Fitting an antibody to a bacterial transcriptional regulator

How does an antibody hold a surface where charged side chains stand among small alanines and exposed backbone? Burying a charge or a polar group strips away its water, and the binder has to repay that cost with a well-placed partner. That is the problem posed by this patch of helices and loops on the C-terminal region of a transcriptional regulatory protein from Actinomycetota.

Target sequence: MQHVGPLAIDRRTRQVHLAGDAVALTPKEFDLLAYLPTDAGAVYSRQQILDEVWDPHFFGPTKTLDAHIAALRRKLGDTAWIATVRGVGFRLVDPTAETPTSPAADRPGAVPR

Starting antibody Fv: VH: QVQLQESGPGLVKPSETLSLTCTVSGFSIKNKSVHWVRQAPGKGLEWLGVIEGEGWTHYNTPFTSRLTISVDTSKNQFSLKLSSVTAADTAVYYCARVDKTALAHWGQGTLVTVSS VL: EIVLTQSPDFQSVTPKEKVTITCRASQSVGKYLHWYQQKPDQSPKLLIKHASTLESGIPSRFSGSGSGTDFTLTINSLEAEDAATYYCQQGYTDPFTFGQGTKLEIK

Co-folded model of the target and the binder:
């Protein structure tokens, strides 16, 4: 079982959980989600994803990939999980990862909202 | 509070292009999605397609050659164009936003009638 | 595409009775099944999301159950204002699809 923060991917059972809640995926959505964290934090090109997740056939267009990315983003409940790196490809990102400590309320001269 | 409002001509001639806008208030539509759904008079609901926040579109199979969904972030508007319309395209057209995969926020709808 | 078949197509009901509407999917949709109410000349209104989660502002007499292929919308103690058409919708995969609708009328 692989973890990306609160996201758990079990390749043996083909089950996905997010913070303990089951995420029901189509077979292809699972294959896509399970491929992206092959090397943690890596960016995968559209062609790499198509070759590894889809059969590299003539009729497998990039619009099919975009539809599956969109479905994953919806089902994960936060579009930040799958980042587009413009002109390069996609990366699985834990959006719940530690952010800088926030002393921003004490910024000199700032009017806090 | 999110509000969506569809607008466009009520009457379109056969073979012409139906053109609608969905104006959003209450938040910026930058990097946001919208879904389009229609309902012929007295009939059920039919999903037309979606534009995702990065501009990617997916259209329901019967509409892939005729449908264009687009966004103008400067006007906070989504748009729909359906070409080569016939009487079968007469419907109330809705824009809607999802909560995950549920269509949680709907516009009021706008009736488009295709008639000579 | 996933076909959703609702039952019944039409039901005439007495106030205070329990009403059950079913939705059957042609393949599993997990819990990505949602229920809407539509009154004449109005937009659809989300009632139940993800099979069983009541949308904010919806009366507790509405409930949903099921997963996979078989889903149920229940109205416990029907009220006159519940006369409407009800639709199920799956969001498991594109294209999103709807059931054909169930019209409820008051006797």
């Amino acid at each position: 079982m692989q973890h990306v923060g609160p996201l758990a991917i079990d390749r043996r059972t083909r089950q996905v959980h997010l913070a303990g809640d089951a995420v029901a995926l189509t077979p292809k959505e699972f294959d896509l989600l399970a491929y992206l964290p092959t090397d943690a934090g890596a960016v995968y090109s559209r062609q790499q994803i198509l070759d590894e997740v889809w059969d590299p056939h003539f009729f497998g267009p990039t619009k099919t990939l975009d539809a599956h990315i969109a479905a994953l983003r919806r089902k994960l409940g936060d579009t930040a999980w799958i980042a587009t790196v413009r002109g390069v490809g996609f990366r699985l990102v834990d959006p719940t990862a530690e952010t800088p400590t926030s002393p921003a309320a004490d910024r000199p001269g700032a009017v806090p909202r | 509070q999110v509000q969506l409002q569809e607008s466009g001509p009520g009457l379109v001639k056969p073979s012409e292009t139906l053109s609608l806008t969905c104006t959003v208030s209450g938040f910026s539509i930058k990097n946001k999605s919208v879904h389009w759904v229609r309902q012929a008079p007295g009939k059920g609901l039919e999903w037309l397609g979606v534009i995702e926040g990065e501009g990617w579109t997916h259209y329901n199979t019967p509409f892939t050659s005729r449908l264009t969904i687009s966004v103008d972030t400067s006007k906070n508007q989504f748009s729909l164009k359906l070409s080569s319309v016939t009487a079968a395209d007469t419907a109330v057209y809705y824009c809607a936003r999802v909560d995950k995969t549920a269509l949680a926020h709907w516009g009021q709808g706008t009736l488009v009638t295709v008639s000579s | 595409e996933i076909v959703l078949t609702q039952s019944p197509d039409f039901q005439s009901v007495t106030p205070k009775e329990k009403v059950t509407i079913t939705c059957r999917a042609s393949q599993s949709v997990g819990k990505y099944l949602h229920w809407y109410q539509q009154k004449p000349d109005q937009s659809p209104k989300l009632l139940i999301k993800h099979a069983s989660t009541l949308e904010s502002g919806i009366p507790s007499r509405f409930s949903g159950s099921g997963s996979g292929t078989d889903f149920t919308l229940t109205i416990n103690s029907l009220e006159a204002e519940d006369a409407a058409t009800y639709y199920c919708q799956q969001g498991y995969t594109d294209p999103f699809t709807f059931g054909q609708g169930t019209k409820l009328e008051i006797k």

All structures and binding changes here are a computer model's predictions, not laboratory observations. Numbering runs sequentially along each chain, with binder residues marked VH or VL. Each step makes one or more swaps in the parent, the best design so far, and is judged against it.

Step 1. Does VH V98->E sacrifice binding strength?

Prediction: Yes, strength is sacrificed. VH V98, in CDR-H3, has no lasting contact with the target, and the glutamate variant has no reliably modelled pose. No lost contact explains the result, though an unpaired charge could be costly. The parent stays.

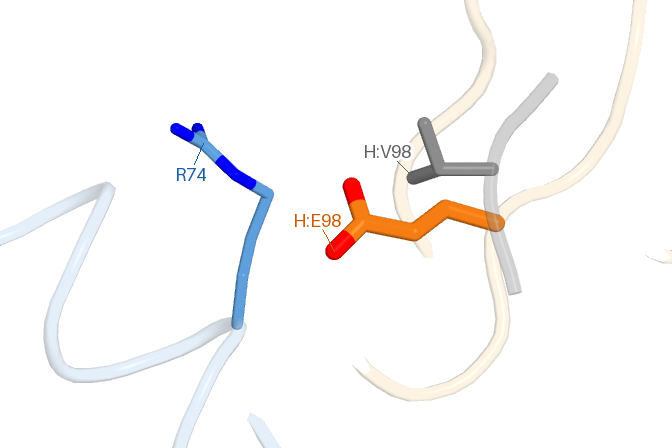
VH V98->E near target R74, with the old side chain gray, the new one orange and the target blue. Dashes in these pictures mark polar contacts in a single prediction; the description keeps to bonds found in a majority of the models.

Step 2. What does VH T101->E do to binding?

Prediction: It weakens binding. VH T101, also in CDR-H3, only grazes target R74 and K75. An acid looks a natural partner for them, yet the variant cannot be placed with confidence. Being near an opposite charge is apparently not enough, and threonine remains.

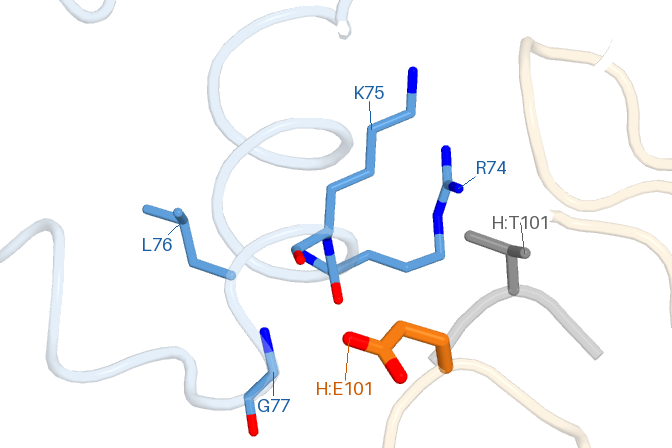
VH T101->E with target R74, K75, L76 and G77.

Step 3. Would VH E54->Q, VH W56->K and VL F96->D together tighten or loosen the grip on the target?

Prediction: Loosen it. In the parent's CDR-H2, VH E54 forms a salt bridge with target R73 and a hydrogen bond with target T84, while VH W56 rests against target D66. VL F96, in CDR-L3, lies against target R74. The swaps remove that bridging charge and the aromatic rings, and the pose becomes uncertain. None can be blamed individually, and none is kept.

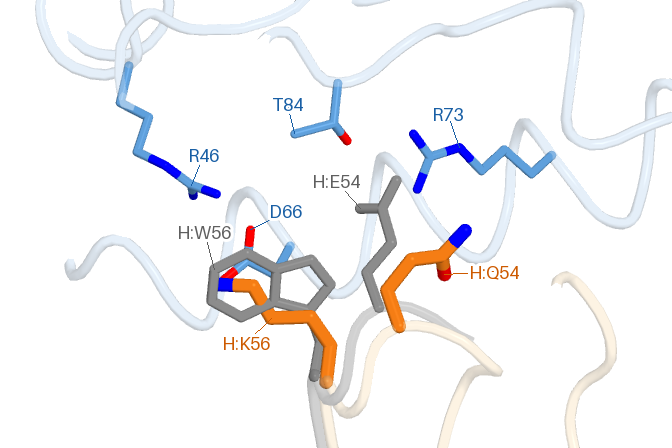
VH E54->Q and VH W56->K laid onto the parent's pose, with target R46, D66, R73 and T84.

Step 4. Does VL D94->R sacrifice binding strength?

Prediction: Yes, it costs strength. VL D94, in CDR-L3, forms a salt bridge with R74 on a target helix. Arginine puts a like charge in place of that partner, which plausibly explains why the variant finds no dependable fit. Aspartate stays.

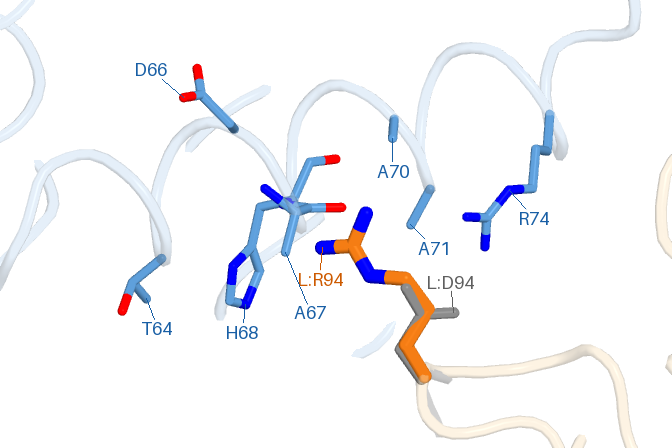
VL D94->R laid onto the parent's pose, with target residues including D66, A67, A70 and R74.

Step 5. What do VL Y32->V, VL Y92->L and VL F96->Y together do to binding?

Prediction: They weaken binding. VL Y32, in CDR-L1, leans on target A24 and K75. VL Y92, in CDR-L3, covers target A24, L25 and T26 and hydrogen-bonds to the backbone of the latter two. Valine and leucine offer less surface and no hydroxyl, while VL Y96 adds a hydroxyl to the ring that meets target R74. With no trustworthy pose, these effects cannot be separated. The parent is unchanged.

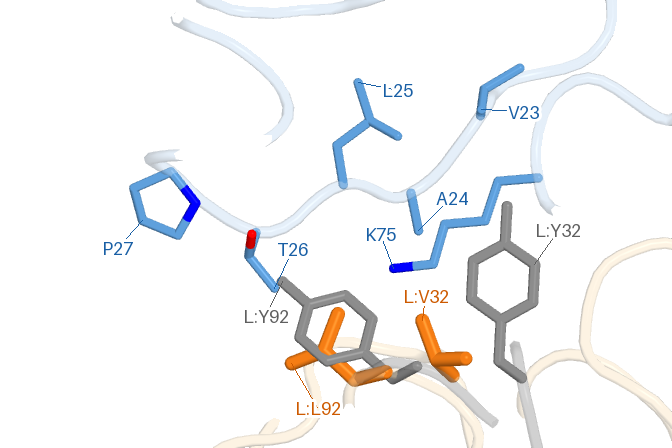
VL Y92->L and VL Y32->V with target V23 through P27 and K75.

Step 6. Would VL D94->G tighten or loosen the grip?

Prediction: Loosen it. Glycine has no side chain to pair with target R74, and the variant's placement is unclear. Since no positive charge is added this time, losing the salt bridge may be harmful in itself, although a floppier loop could contribute. The swap is dropped.

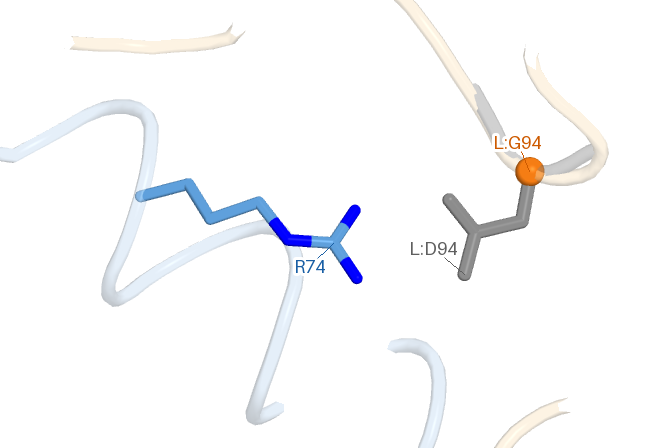
VL D94->G laid onto the parent's pose, with target R74.

Step 7. Does VL T93->A sacrifice binding strength?

Prediction: Yes, strength falls. VL T93, in CDR-L3, merely brushes target T26, and the alanine variant yields no reliable arrangement. So light a contact does not explain the loss; threonine may help shape the loop. It is retained.

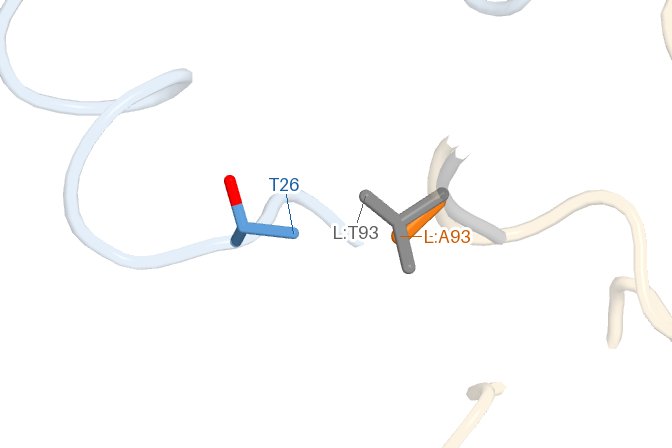
VL T93->A with target T26.

Step 8. What does VH H58->M do to binding?

Prediction: It weakens binding. VH H58, in CDR-H2, sits against A67 on a target helix. Methionine might seem suited to an alanine, but its pose is unresolved. The compact, polar ring perhaps fits better than a flexible, greasy chain, and histidine stays.

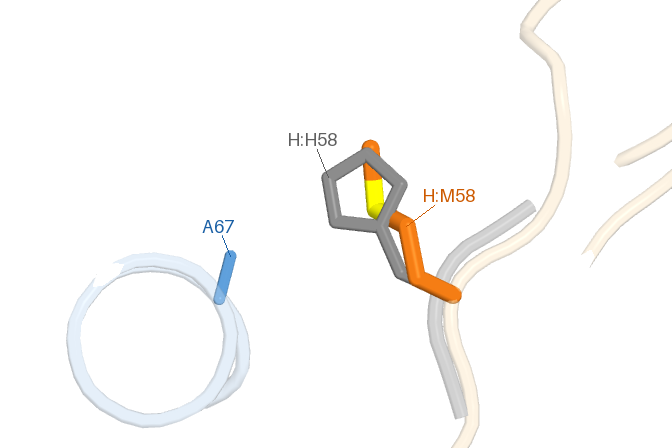
VH H58->M with target A67.

Step 9. Would VH K100->R tighten or loosen the grip?

Prediction: Loosen it. VH K100, in CDR-H3, lies against G77 in a target loop. Arginine preserves the charge, yet the variant cannot be positioned reliably. Its broad, flat tip may suit this spot less well than slender lysine, which remains.

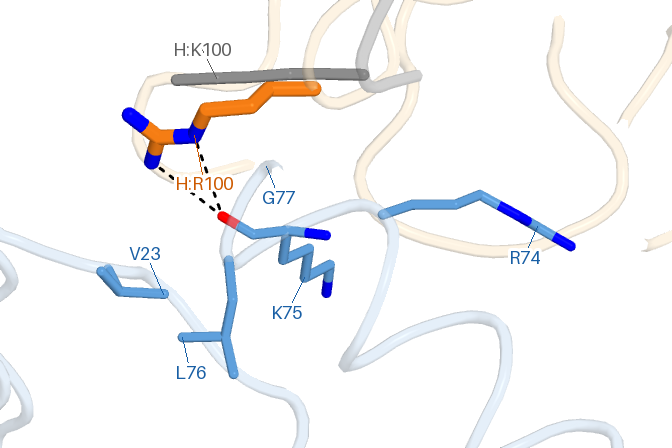
VH K100->R with target V23 and R74 through G77.

Step 10. Does VL D94->Y sacrifice binding strength?

Prediction: Yes, strength is lost. Tyrosine could in principle stack against target R74, but no convincing pose emerges. Arginine, glycine and tyrosine all fall short of aspartate, pointing to the lost salt bridge as their shared problem. The parent stands.

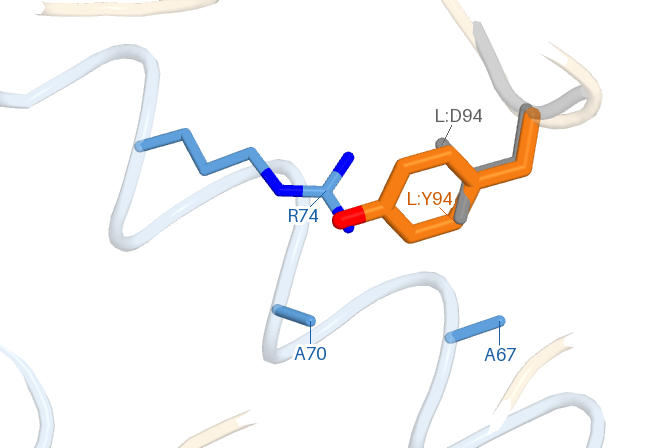
VL D94->Y laid onto the parent's pose, with target A67, A70 and R74.

Step 11. What does VL G91->W do to binding?

Prediction: It weakens binding. VL G91, in CDR-L3, makes only glancing contact with target K75, and with tryptophan the fit is uncertain. There may be no room for the large ring, or the loop may need glycine's backbone freedom. Glycine is kept.

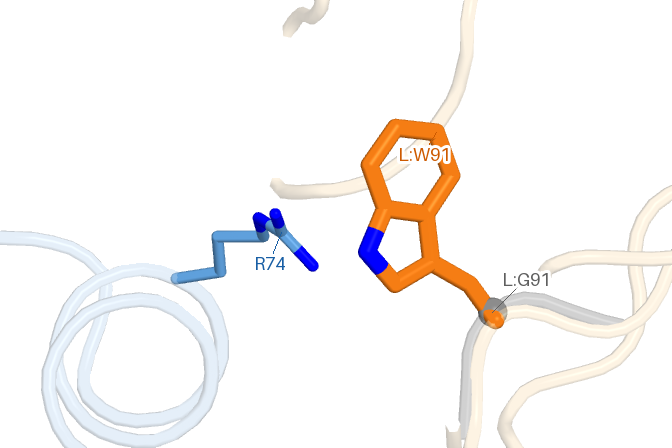
VL G91->W laid onto the parent's pose, with target R74.

Step 12. Would VL Y92->E tighten or loosen the grip?

Prediction: Tighten it. VL Y92 lies across the target's A24 to T26 stretch, hydrogen-bonding to backbone there, while its own backbone bonds to target K75. Glutamate trades these contacts for a salt bridge with K75, and VL Y32 gains a hydrogen bond to the backbone of target A24. The gains appear to outweigh both the lost ring and the nearby like charge of target E29. This variant becomes the parent.

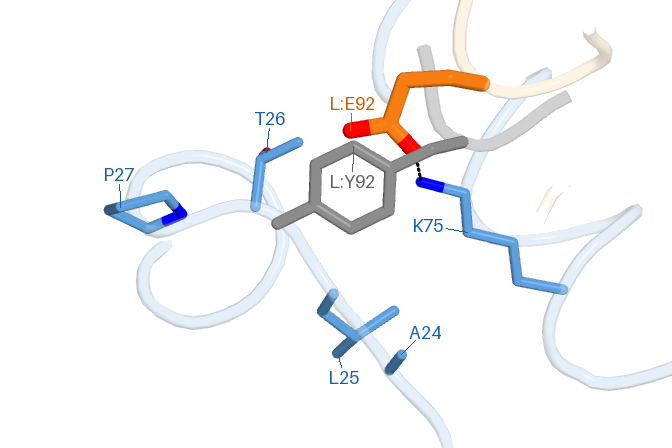
VL Y92->E with target A24, L25, T26, P27 and K75.

Step 13. Does combining VH N31->Q, VH E52->Q and VH V98->E sacrifice binding strength?

Prediction: No, strength improves greatly. In CDR-H1, VH N31 hardly reaches target T79, whereas the longer Q31 nestles against target D78, hydrogen-bonds to it, and bonds to T79 through its backbone. In CDR-H2, VH E52 gives up its salt bridge with target R74; neutral Q52 bonds to the backbone of target A70 and fits against A70, R73 and T79. VH E98 now lies along target R74 and forms a salt bridge where valine had no lasting contact.

The pose also shifts. The VH K30 backbone gains a hydrogen bond to target T79, as does VH K32 to the backbone of target G77. VH E54 loses its bond to target T84, and VH T101 leaves target R74.

VH V98->E alone is unfavorable in step 1, so context matters. Perhaps neutralizing VH E52 lets a new acid approach target R74 without crowding negative charges, though this step cannot divide the credit. All three swaps enter the new parent.

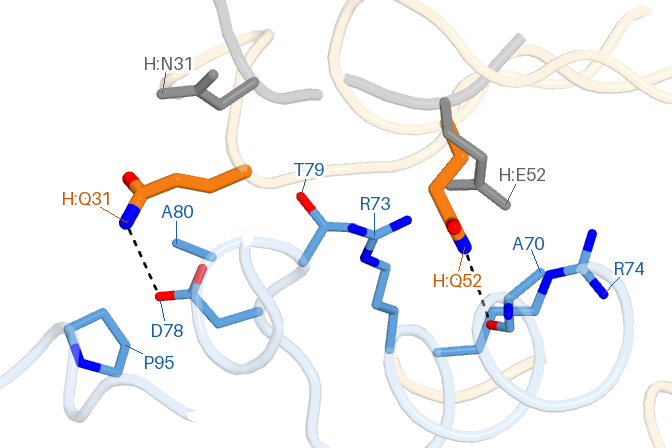
VH E52->Q and VH N31->Q with target residues including A70, R73, R74, D78 and T79.

Step 14. What does VH K32->A do to binding?

Prediction: It weakens binding. VH K32, in CDR-H1, hydrogen-bonds to the backbone of target G77. Alanine only skims target T79, and neighboring VH Q31 loses a backbone hydrogen bond to T79 as well. Lysine's reach and donor group seem to steady this loop on the target, and the parent keeps it.

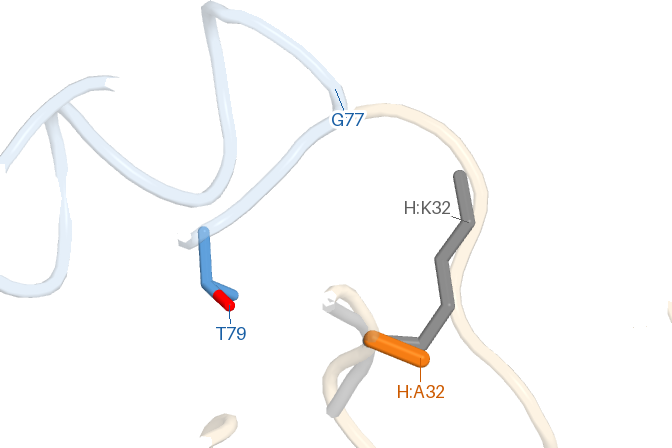
VH K32->A with target G77 and T79.

Step 15. Would VH Q52->I, VH K100->Q and VL Y32->M together tighten or loosen the grip?

Prediction: Loosen it greatly. In the parent, VH Q52 and VL Y32 hydrogen-bond to the target backbone at A70 and A24 respectively, and VH K100 rests on target G77. Isoleucine and methionine side chains cannot donate such bonds, and glutamine removes lysine's charge. The variant has no credible pose, and any of the swaps could be responsible. All are discarded.

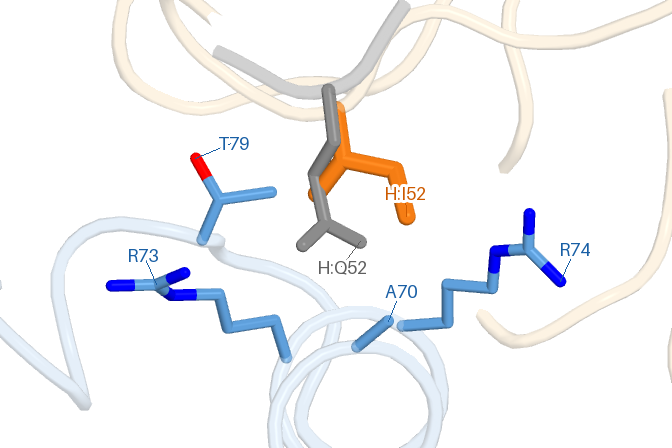
VH Q52->I with target A70, R73, R74 and T79.

Step 16. Does VH E98->T sacrifice binding strength?

Prediction: Yes, a great deal. Short, neutral threonine loses both the salt bridge and the close fit with target R74, keeping no persistent contact. VH S33 comes to touch R74 but evidently cannot compensate. This lone swap isolates the importance of VH E98 in the present parent, which retains it.

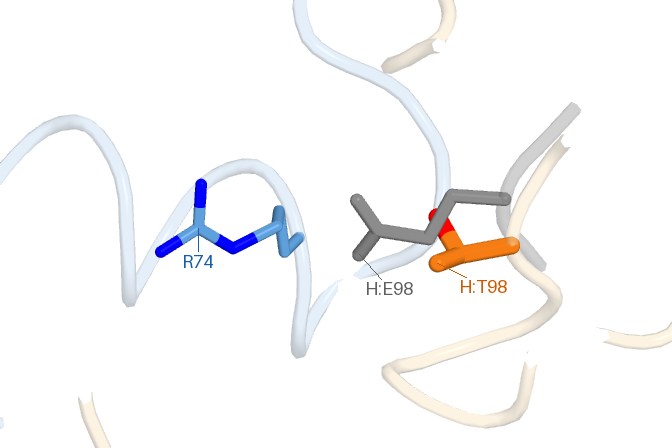
VH E98->T with target R74.

Step 17. What does VH K32->G do to binding?

Prediction: It weakens binding. Like alanine, glycine forfeits the hydrogen bond to the backbone of target G77 and scarcely meets target T79. The agreement suggests that the missing lysine side chain is the common cause. The parent stays.

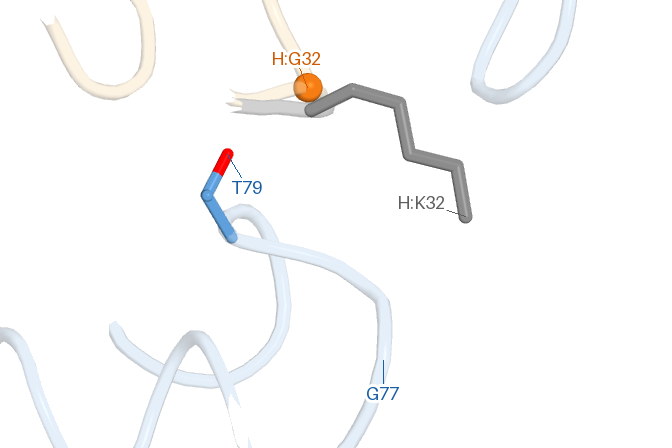
VH K32->G with target G77 and T79.

The best design overall is the one from step 13, carrying VL Y92->E, VH N31->Q, VH E52->Q and VH V98->E. It is predicted to bind far better than the start, and its interface is modelled with confidence.

Final design: VH: QVQLQESGPGLVKPSETLSLTCTVSGFSIKQKSVHWVRQAPGKGLEWLGVIQGEGWTHYNTPFTSRLTISVDTSKNQFSLKLSSVTAADTAVYYCAREDKTALAHWGQGTLVTVSS VL: EIVLTQSPDFQSVTPKEKVTITCRASQSVGKYLHWYQQKPDQSPKLLIKHASTLESGIPSRFSGSGSGTDFTLTINSLEAEDAATYYCQQGETDPFTFGQGTKLEIK

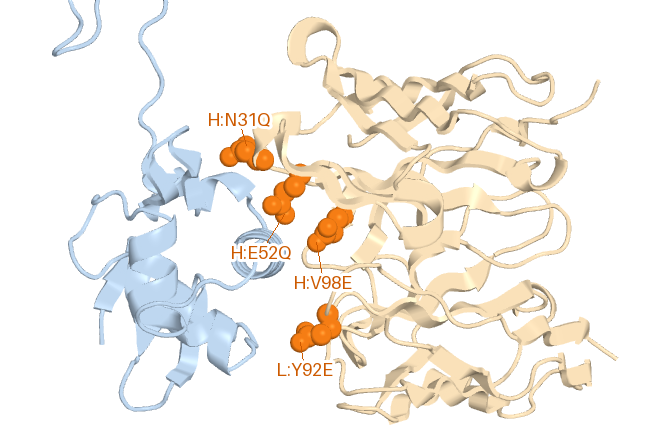
The whole final complex, with the target pale blue, the binder pale orange and the side chains that differ from the start as orange spheres.

What, then, does this target want from a binder? The predictions favor acids placed to meet its basic helix residues: VH E98 and VL D94 for target R74, and VL E92 for target K75. Around them they favor long hydrogen-bond donors, with VH Q31 at target D78 and T79, VH K32 at the target's G77 backbone and VH Q52 at its A70 backbone, although the glutamines are never tested alone. Aromatic rings complete the modelled interface, with VL Y32 on target A24 and K75, VL F96 on target R74 and VH W56 on target A70. At VH 100, against target G77, lysine is preferred to arginine.

The predictions disfavor removing the acid at VL 94 or VH 98, shortening VH K32, putting tryptophan at VL 91, and the tested combinations that replace several rings or donors at once. Nor do they reward negative charge indiscriminately: glutamate is unfavorable at VH 101 in the starting design, and pays off at VH 98 only alongside the accompanying swaps to glutamine.